The target is a bacterial acyl carrier protein: MLSPCSKEQVHQAVAAWAGVSVDQVSVRTPLNGLGGKSWPEDAPSLISVLEELCGCNIPDVDYEIWEQVDEIDRYLGAD

The starting binder is a nanobody (VHH): DVQLVESGGGLVQPGGSLRLSCAASESIFRGKVMAWYRQGPGEQRELVAVIANSGTALYADSVKGRFTISRDNAKNMVYLLMSNLRPEDTAVYYCNRLNVEPWGQGTQVTVSS

Folding the sequences together gives this model.
């Protein structure tokens, strides 16, 4: 496998975390405010899922500064 | 051989409850993020709930507060407890390793008076 997770899987996890349809999740979608969630305050539950999904470790200092979904995609190498 | 077996579906009246079960092979289940999906008549398969190996759960807004996903890692089982069921919940329900082959046959849930 070239990548342990896909962009579609990442976007599905984001949508589930925010409680919105995956159709509402795109590369430019802001993380803060999505589905009423606060970034980075509500992020840990999504981060935990992403770490297990993609087989990686995402330190606080890395994800706390993310603003849009595409930053997740790029960080994880998700296609 | 690798398999996913969903069970627990049935016909239930609006407002009723059902508990779905998913037996997965160890190769699919061990250490993996698992999910429940559903597909209604003429619809695309949609994500219902996600559960990490640690037990962290995420839910689609349409089911939040009514459905509970859980897992038993010792038995390679995933569950979906559905309460306050509505006709809109009528679908074939599938468990899966977050949109990755293979898929099981699913279990039919029909909510009708």
């Amino acid at each position: 496998m070239l990548s342990p997770c896909s962009k579609e899987q990442v976007h599905q996890a984001v949508a589930a975390w925010a409680g919105v349809s995956v159709d509402q999740v795109s590369v430019r979608t802001p993380l803060n405010g999505l589905g009423g969630k606060s970034w980075p305050e509500d992020a840990p539950s999504l981060i935990s899922v992403l770490e297990e999904l993609c087989g990686c470790n995402i330190p606080d200092v890395d994800y706390e500064i993310w603003e849009q979904v595409d930053e997740i995609d790029r960080y994880l190498g998700a296609d | 051989d690798v398999q996913l077996v969903e069970s627990g579906g049935g016909l239930v009246q609006p407002g009723g409850s059902l508990r779905l079960s998913c037996a997965a092979s160890e190769s699919i289940f061990r250490g993996k993020v698992m999910a429940w999906y559903r597909q209604g008549p003429g619809e695309q398969r949609e994500l219902v709930a996600v559960i990490a190996n640690s037990g962290t759960a995420l839910y689609a807004d349409s089911v939040k507060g009514r459905f509970t996903i859980s897992r038993d890692n010792a038995k390679n089982m995933v569950y979906l407890l559905m309460s306050n069921l509505r006709p809109e919940d009528t679908a074939v329900y599938y468990c899966n390793r977050l949109n990755v082959e293979p898929w099981g046959q699913g279990t039919q849930v029909t909510v009708s008076s």

The site is a mostly helical face of the target, formed by E8, Q9, Q12, A13, A16, W17 and loop residue G19, together with S45, L46, S48, V49, E52 and L53. The nanobody, numbered sequentially along its chain, meets it with all three CDRs and part of its framework. Mutations always refer to the binder, and each mutant is built from and compared with the current lead, initially the starting design. Every structure and binding effect described here is computed, and none is measured.

Classify the predicted effect of V33L+V50W+N99E on binding as increased, decreased, or unchanged.

Result: Decreased, sharply. In the lead, V33 in CDR1 rests against target V49, E52 and L53, V50 in CDR2 against A16, and N99 in CDR3 against Q12. The mutant has no reliable docked structure. All three side chains grow, so crowding is plausible, but no single mutation can be blamed.

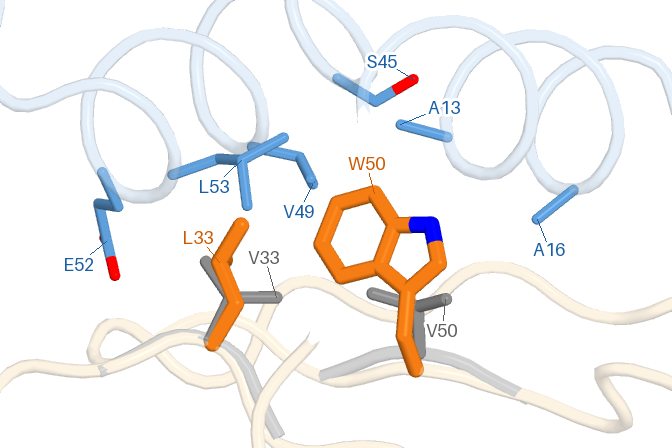
V33L and V50W overlaid on the earlier pose near target A16, V49, E52 and L53, with old side chains gray, new ones orange and target residues blue. In every panel, a dashed line is a polar contact in that particular model; the description keeps to bonds found in a majority of the models.

Would A52N+S54G+L58Y+N99R be expected to help or hurt the interaction?

Result: Hurt, badly. Binder A52 lies against target E52, S54 hydrogen-bonds to that glutamate, and L58 covers target A16, W17, S45 and V49. Glycine removes the serine hydroxyl, while tyrosine brings a polar group to a largely nonpolar patch. With four changes and an uncertain pose, the cause stays open.

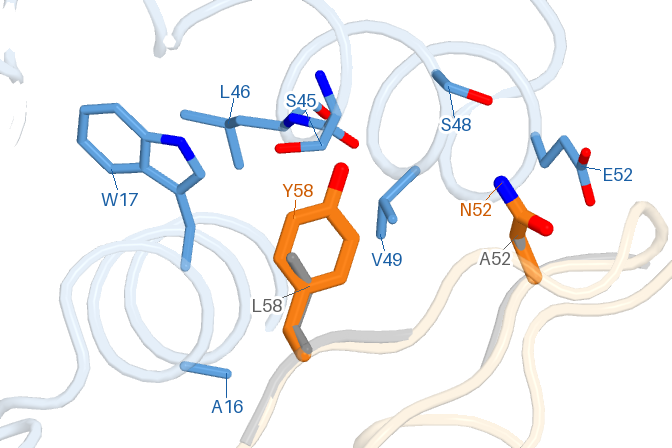
L58Y and A52N overlaid on the earlier pose near target A16, W17, V49 and E52.

Does the S54T+L98W variant represent a predicted improvement in binding?

Result: No, a regression. Threonine keeps a hydroxyl but adds a branch beside target E52. Tryptophan may be too bulky for the place where CDR3 residue L98 meets target Q9 and L53. The mutant cannot be placed with confidence, so both explanations are conjecture.

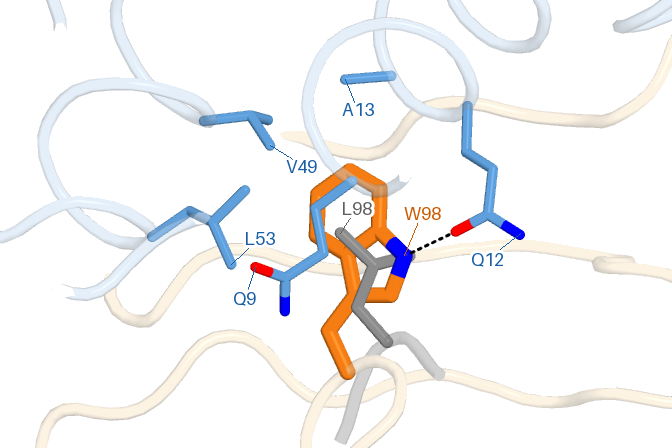
L98W with target Q9, Q12 and L53.

Predicted verdict on L58S?

Result: Strongly detrimental. This CDR2 mutation alone leaves the complex without a dependable pose. A small polar serine presumably cannot cover target A16, W17, S45 and V49 as leucine does, which suggests that position 58 is a hydrophobic anchor.

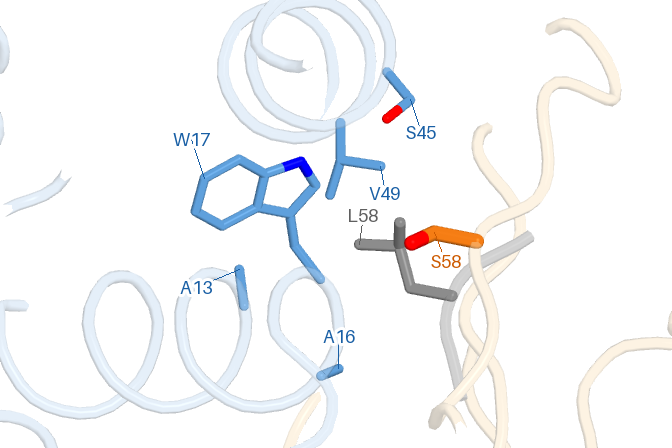
L58S with target A16, W17, S45 and V49.

Classify the modelled effect of T56D+L58S on binding as increased, decreased, or unchanged.

Result: Decreased. Leucine is again lost, and CDR2 residue T56, which touches target S45, becomes charged. The drop is milder than for L58S alone, but neither mutant docks convincingly, so this is weak evidence in favor of aspartate.

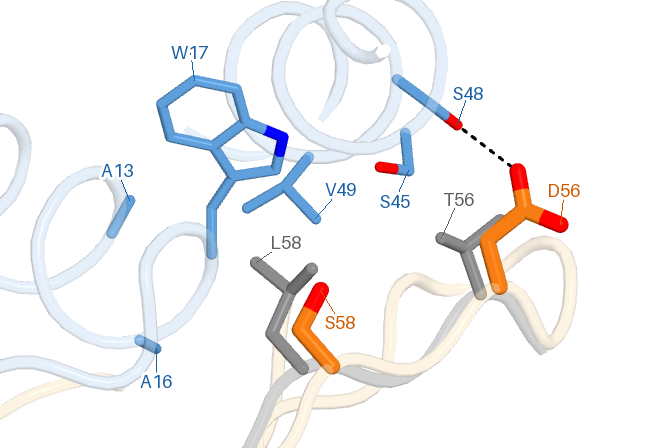
L58S and T56D with target W17, S45, S48 and V49.

Would N53I+T56S be predicted to help or hurt the interaction?

Result: Hurt. Binder N53 in CDR2 makes a backbone hydrogen bond to target E52, which isoleucine could in principle keep. Serine at 56 offers target S45 one methyl group less. No trustworthy pose emerges to show which change matters.

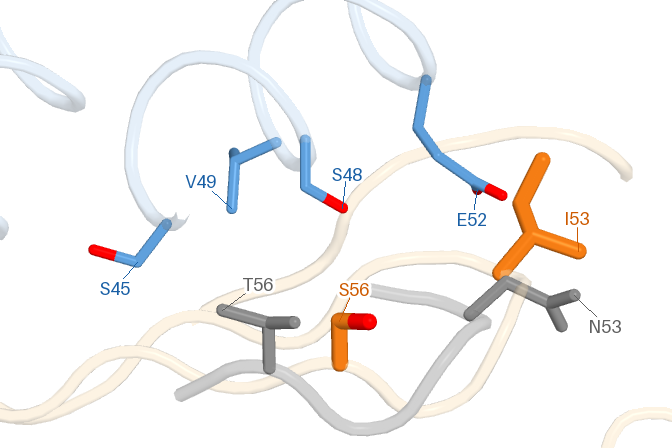
T56S and N53I with target S45, S48, V49 and E52.

Does the T56I+L58F+L98I variant represent a computed improvement in binding?

Result: No, a regression. All three new side chains are hydrophobic, replacing residues that face target S45, the patch around W17, and Q9 and L53, respectively. The mutant's position on the target is uncertain, and the old contacts do not explain the loss.

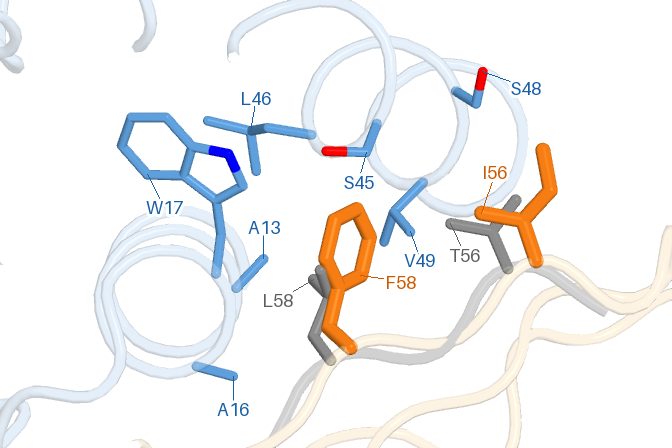
L58F and T56I with target A16, W17, S45 and V49.

Predicted verdict on A52G+N53I?

Result: Strongly beneficial, and this mutant becomes the current lead. Binder G52 only grazes target E52, where alanine made fuller contact. Binder I53 keeps the backbone hydrogen bond and also lays its side chain against that glutamate. Glycine may let the loop settle in a way that suits isoleucine, though neither mutation is tested alone here.

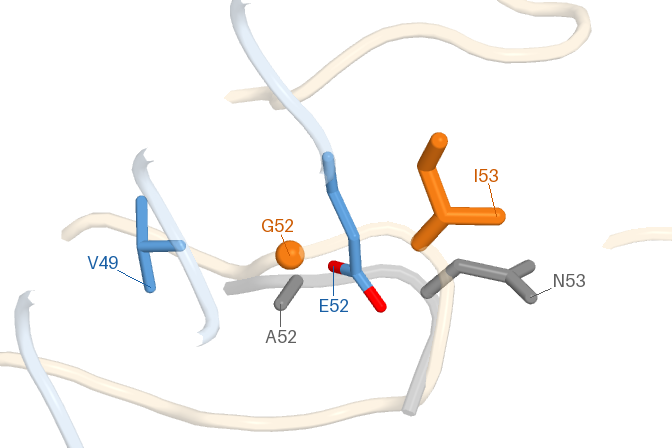
N53I and A52G with target V49 and E52.

Classify the predicted effect of L58F on binding as increased, decreased, or unchanged.

Result: Increased, and F58 is carried forward. Phenylalanine keeps the contacts with target A16, W17, S45 and V49 and also reaches L46, so the ring probably fills this patch more completely. Elsewhere, binder R97 gains a backbone hydrogen bond to target Q9, while binder T56 loses a hydrogen bond to target S48.

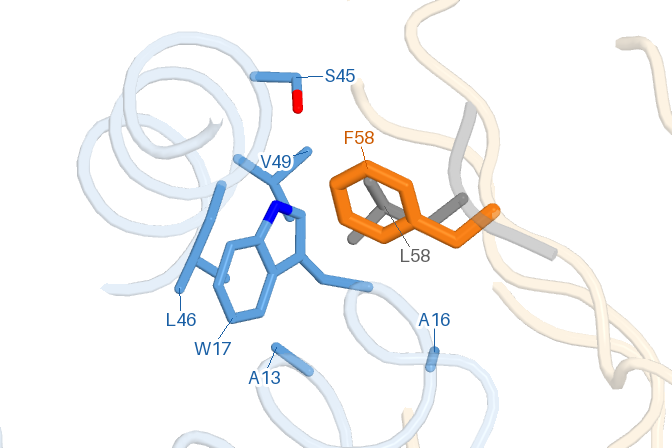
L58F with target A16, W17, S45, L46 and V49.

Would I53S+F58L+L98I be expected to help or hurt the interaction?

Result: Hurt, severely, and no credible pose remains. Serine gives up the isoleucine side chain that lies against target E52, and leucine undoes the gain at 58. Both are plausible costs. The role of L98I, facing target Q9, Q12 and L53, cannot be separated from them.

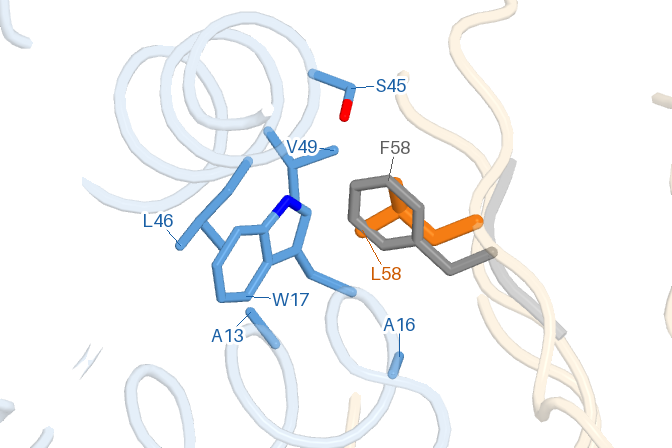
F58L with target A16, W17, L46 and V49.

Does the G52E+I53L+F58E+V100Y variant represent a predicted improvement in binding?

Result: No, a large regression, with the docking unresolved. One new glutamate would sit beside target E52, inviting repulsion, and the other replaces the ring on the nonpolar patch. Either could outweigh the changes at binder 53 and at V100, the CDR3 residue touching target Q9.

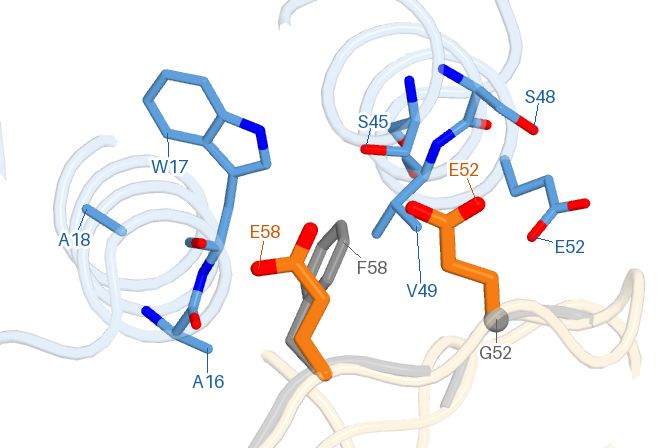
F58E and G52E overlaid on the earlier pose near target A16, W17, V49 and E52.

Predicted verdict on I53L+T56I+Y59D+V100S?

Result: Strongly detrimental, although most contacts survive. Binder L53 still engages target E52, I56 meets S45 and V49 as threonine does, and D59, like tyrosine, only brushes A16 and G19. Binder S100 swaps nonpolar contact with target Q9 for a hydrogen bond, and R97 loses its backbone bond to Q9. These modest shifts do not readily account for so large a drop.

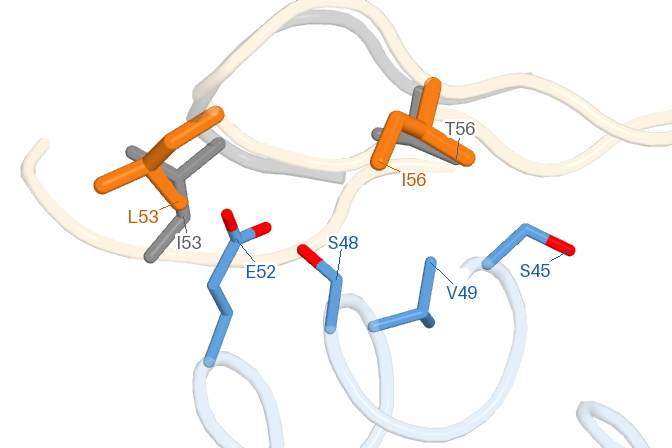
T56I and I53L with target S45, S48, V49 and E52.

Classify the computed effect of T56I+L98I+N99D on binding as increased, decreased, or unchanged.

Result: Increased, and all three mutations join the current lead. Binder I56 holds target S45 and V49, while I98 keeps Q9, Q12 and L53 and adds a backbone hydrogen bond to Q9. Binder D99 stays against target Q12 but loses asparagine's hydrogen bond to E8. Framework L47 shifts from target A16 to Q12, and binder S54 loses its bonds to E52, so the gain comes despite several losses.

The lead now carries I56, F58 and I98, the trio that fares poorly in the starting design. Their effect evidently depends on the surrounding residues.

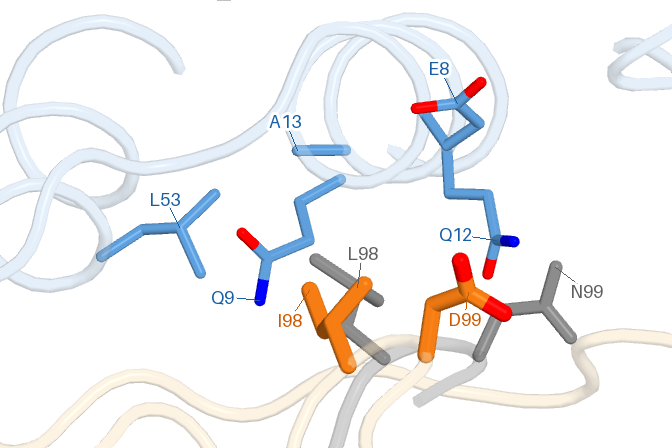
L98I and N99D with target E8, Q9, Q12 and L53.

Would G52A be predicted to help or hurt the interaction?

Result: Hurt, considerably. The alanine makes only glancing contact with target V49 and E52, and binder I56 loses its hold on V49. The added methyl group may disturb this version of CDR2, with isoleucine at 53, but the contact changes are small for such a penalty.

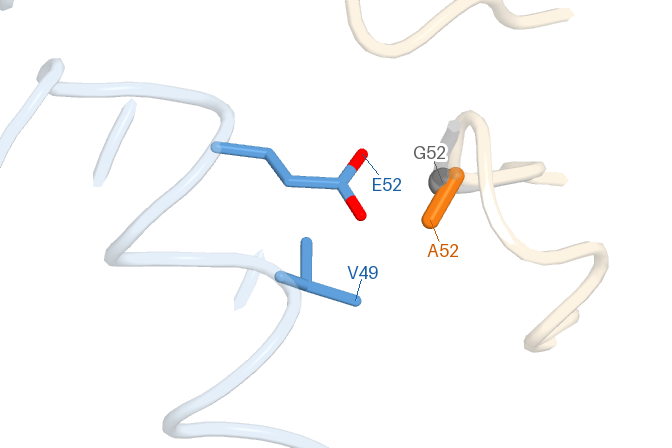
G52A with target V49 and E52.

Does the V50G+Y59D variant represent a modelled improvement in binding?

Result: No, a steep regression without a well-defined pose. Glycine removes the valine side chain that meets target A16, and aspartate replaces a tyrosine at the rim near A16 and G19. Both mutants containing Y59D do poorly, perhaps because the tyrosine supports the nanobody itself, but that mutation is never isolated.

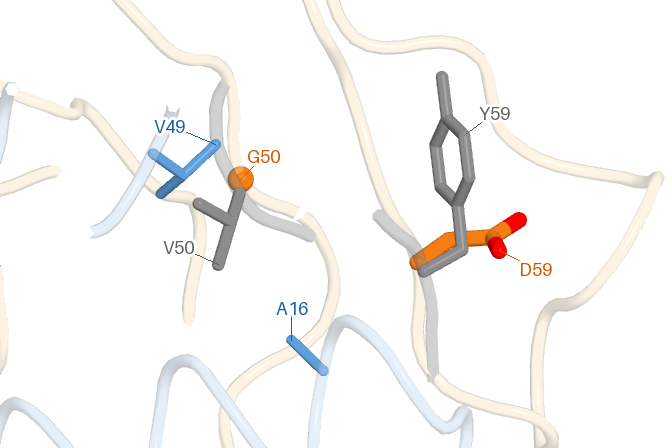
V50G and Y59D overlaid on the earlier pose near target A16 and V49.

Predicted verdict on I28V+G52S+I53N+A57T?

Result: Beneficial, and this mutant becomes the current lead. Binder positions 28 and 57 make no lasting target contact before or after. Binder S52 lightly touches target V49 and E52, and N53 keeps the backbone bond to E52 while giving up isoleucine's side-chain contact. Binder S54 regains both kinds of hydrogen bond to E52, backbone and side chain, and V50 loses contact with A16.

The restored bonds may explain the gain, though no one mutation can take the credit. Serine is larger than alanine, so size alone cannot explain the results at binder 52, which may depend on the residue at 53.

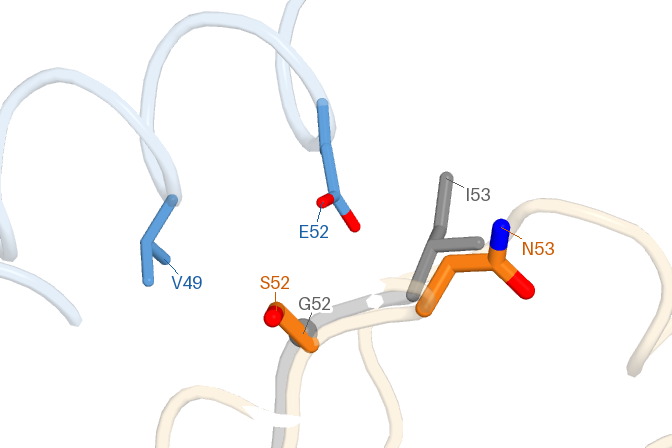
I53N and G52S with target V49 and E52.

This last mutant is the best overall, predicted to bind far better than the start and with a confidently modelled interface. It carries I28V+A52S+T56I+A57T+L58F+L98I+N99D, and its sequence is: DVQLVESGGGLVQPGGSLRLSCAASESVFRGKVMAWYRQGPGEQRELVAVISNSGITFYADSVKGRFTISRDNAKNMVYLLMSNLRPEDTAVYYCNRIDVEPWGQGTQVTVSS

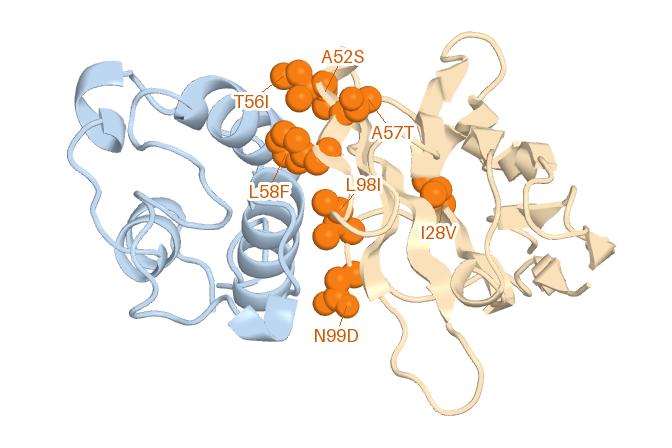
The whole final complex, with the target pale blue, the binder pale orange and side chains that differ from the start as orange spheres.

Against this target, the predictions most clearly favor a large hydrophobic side chain at binder 58, with phenylalanine covering target A16, W17, S45, L46 and V49. Aliphatic residues surround it: binder I56 meets target S45 and V49, V33 meets V49, E52 and L53, and I98 meets Q9, Q12 and L53.

Polar contacts complete the favored interface. Binder N53 and S54 hydrogen-bond to target E52, framework Y37 to Q12, and I98 through its backbone to Q9. Binder 52 does best small and matched to its neighbor, as glycine with I53 or serine with N53. Binder D99 is tolerated against target Q12, although its charge lies close to E8.

The predictions argue against serine at binder 58 and alanine at 52 beside I53. Less certainly, because these appear only in combinations, they disfavor glutamate at 52 or 58, tryptophan at 50 or 98, glycine at 50, and aspartate at 59.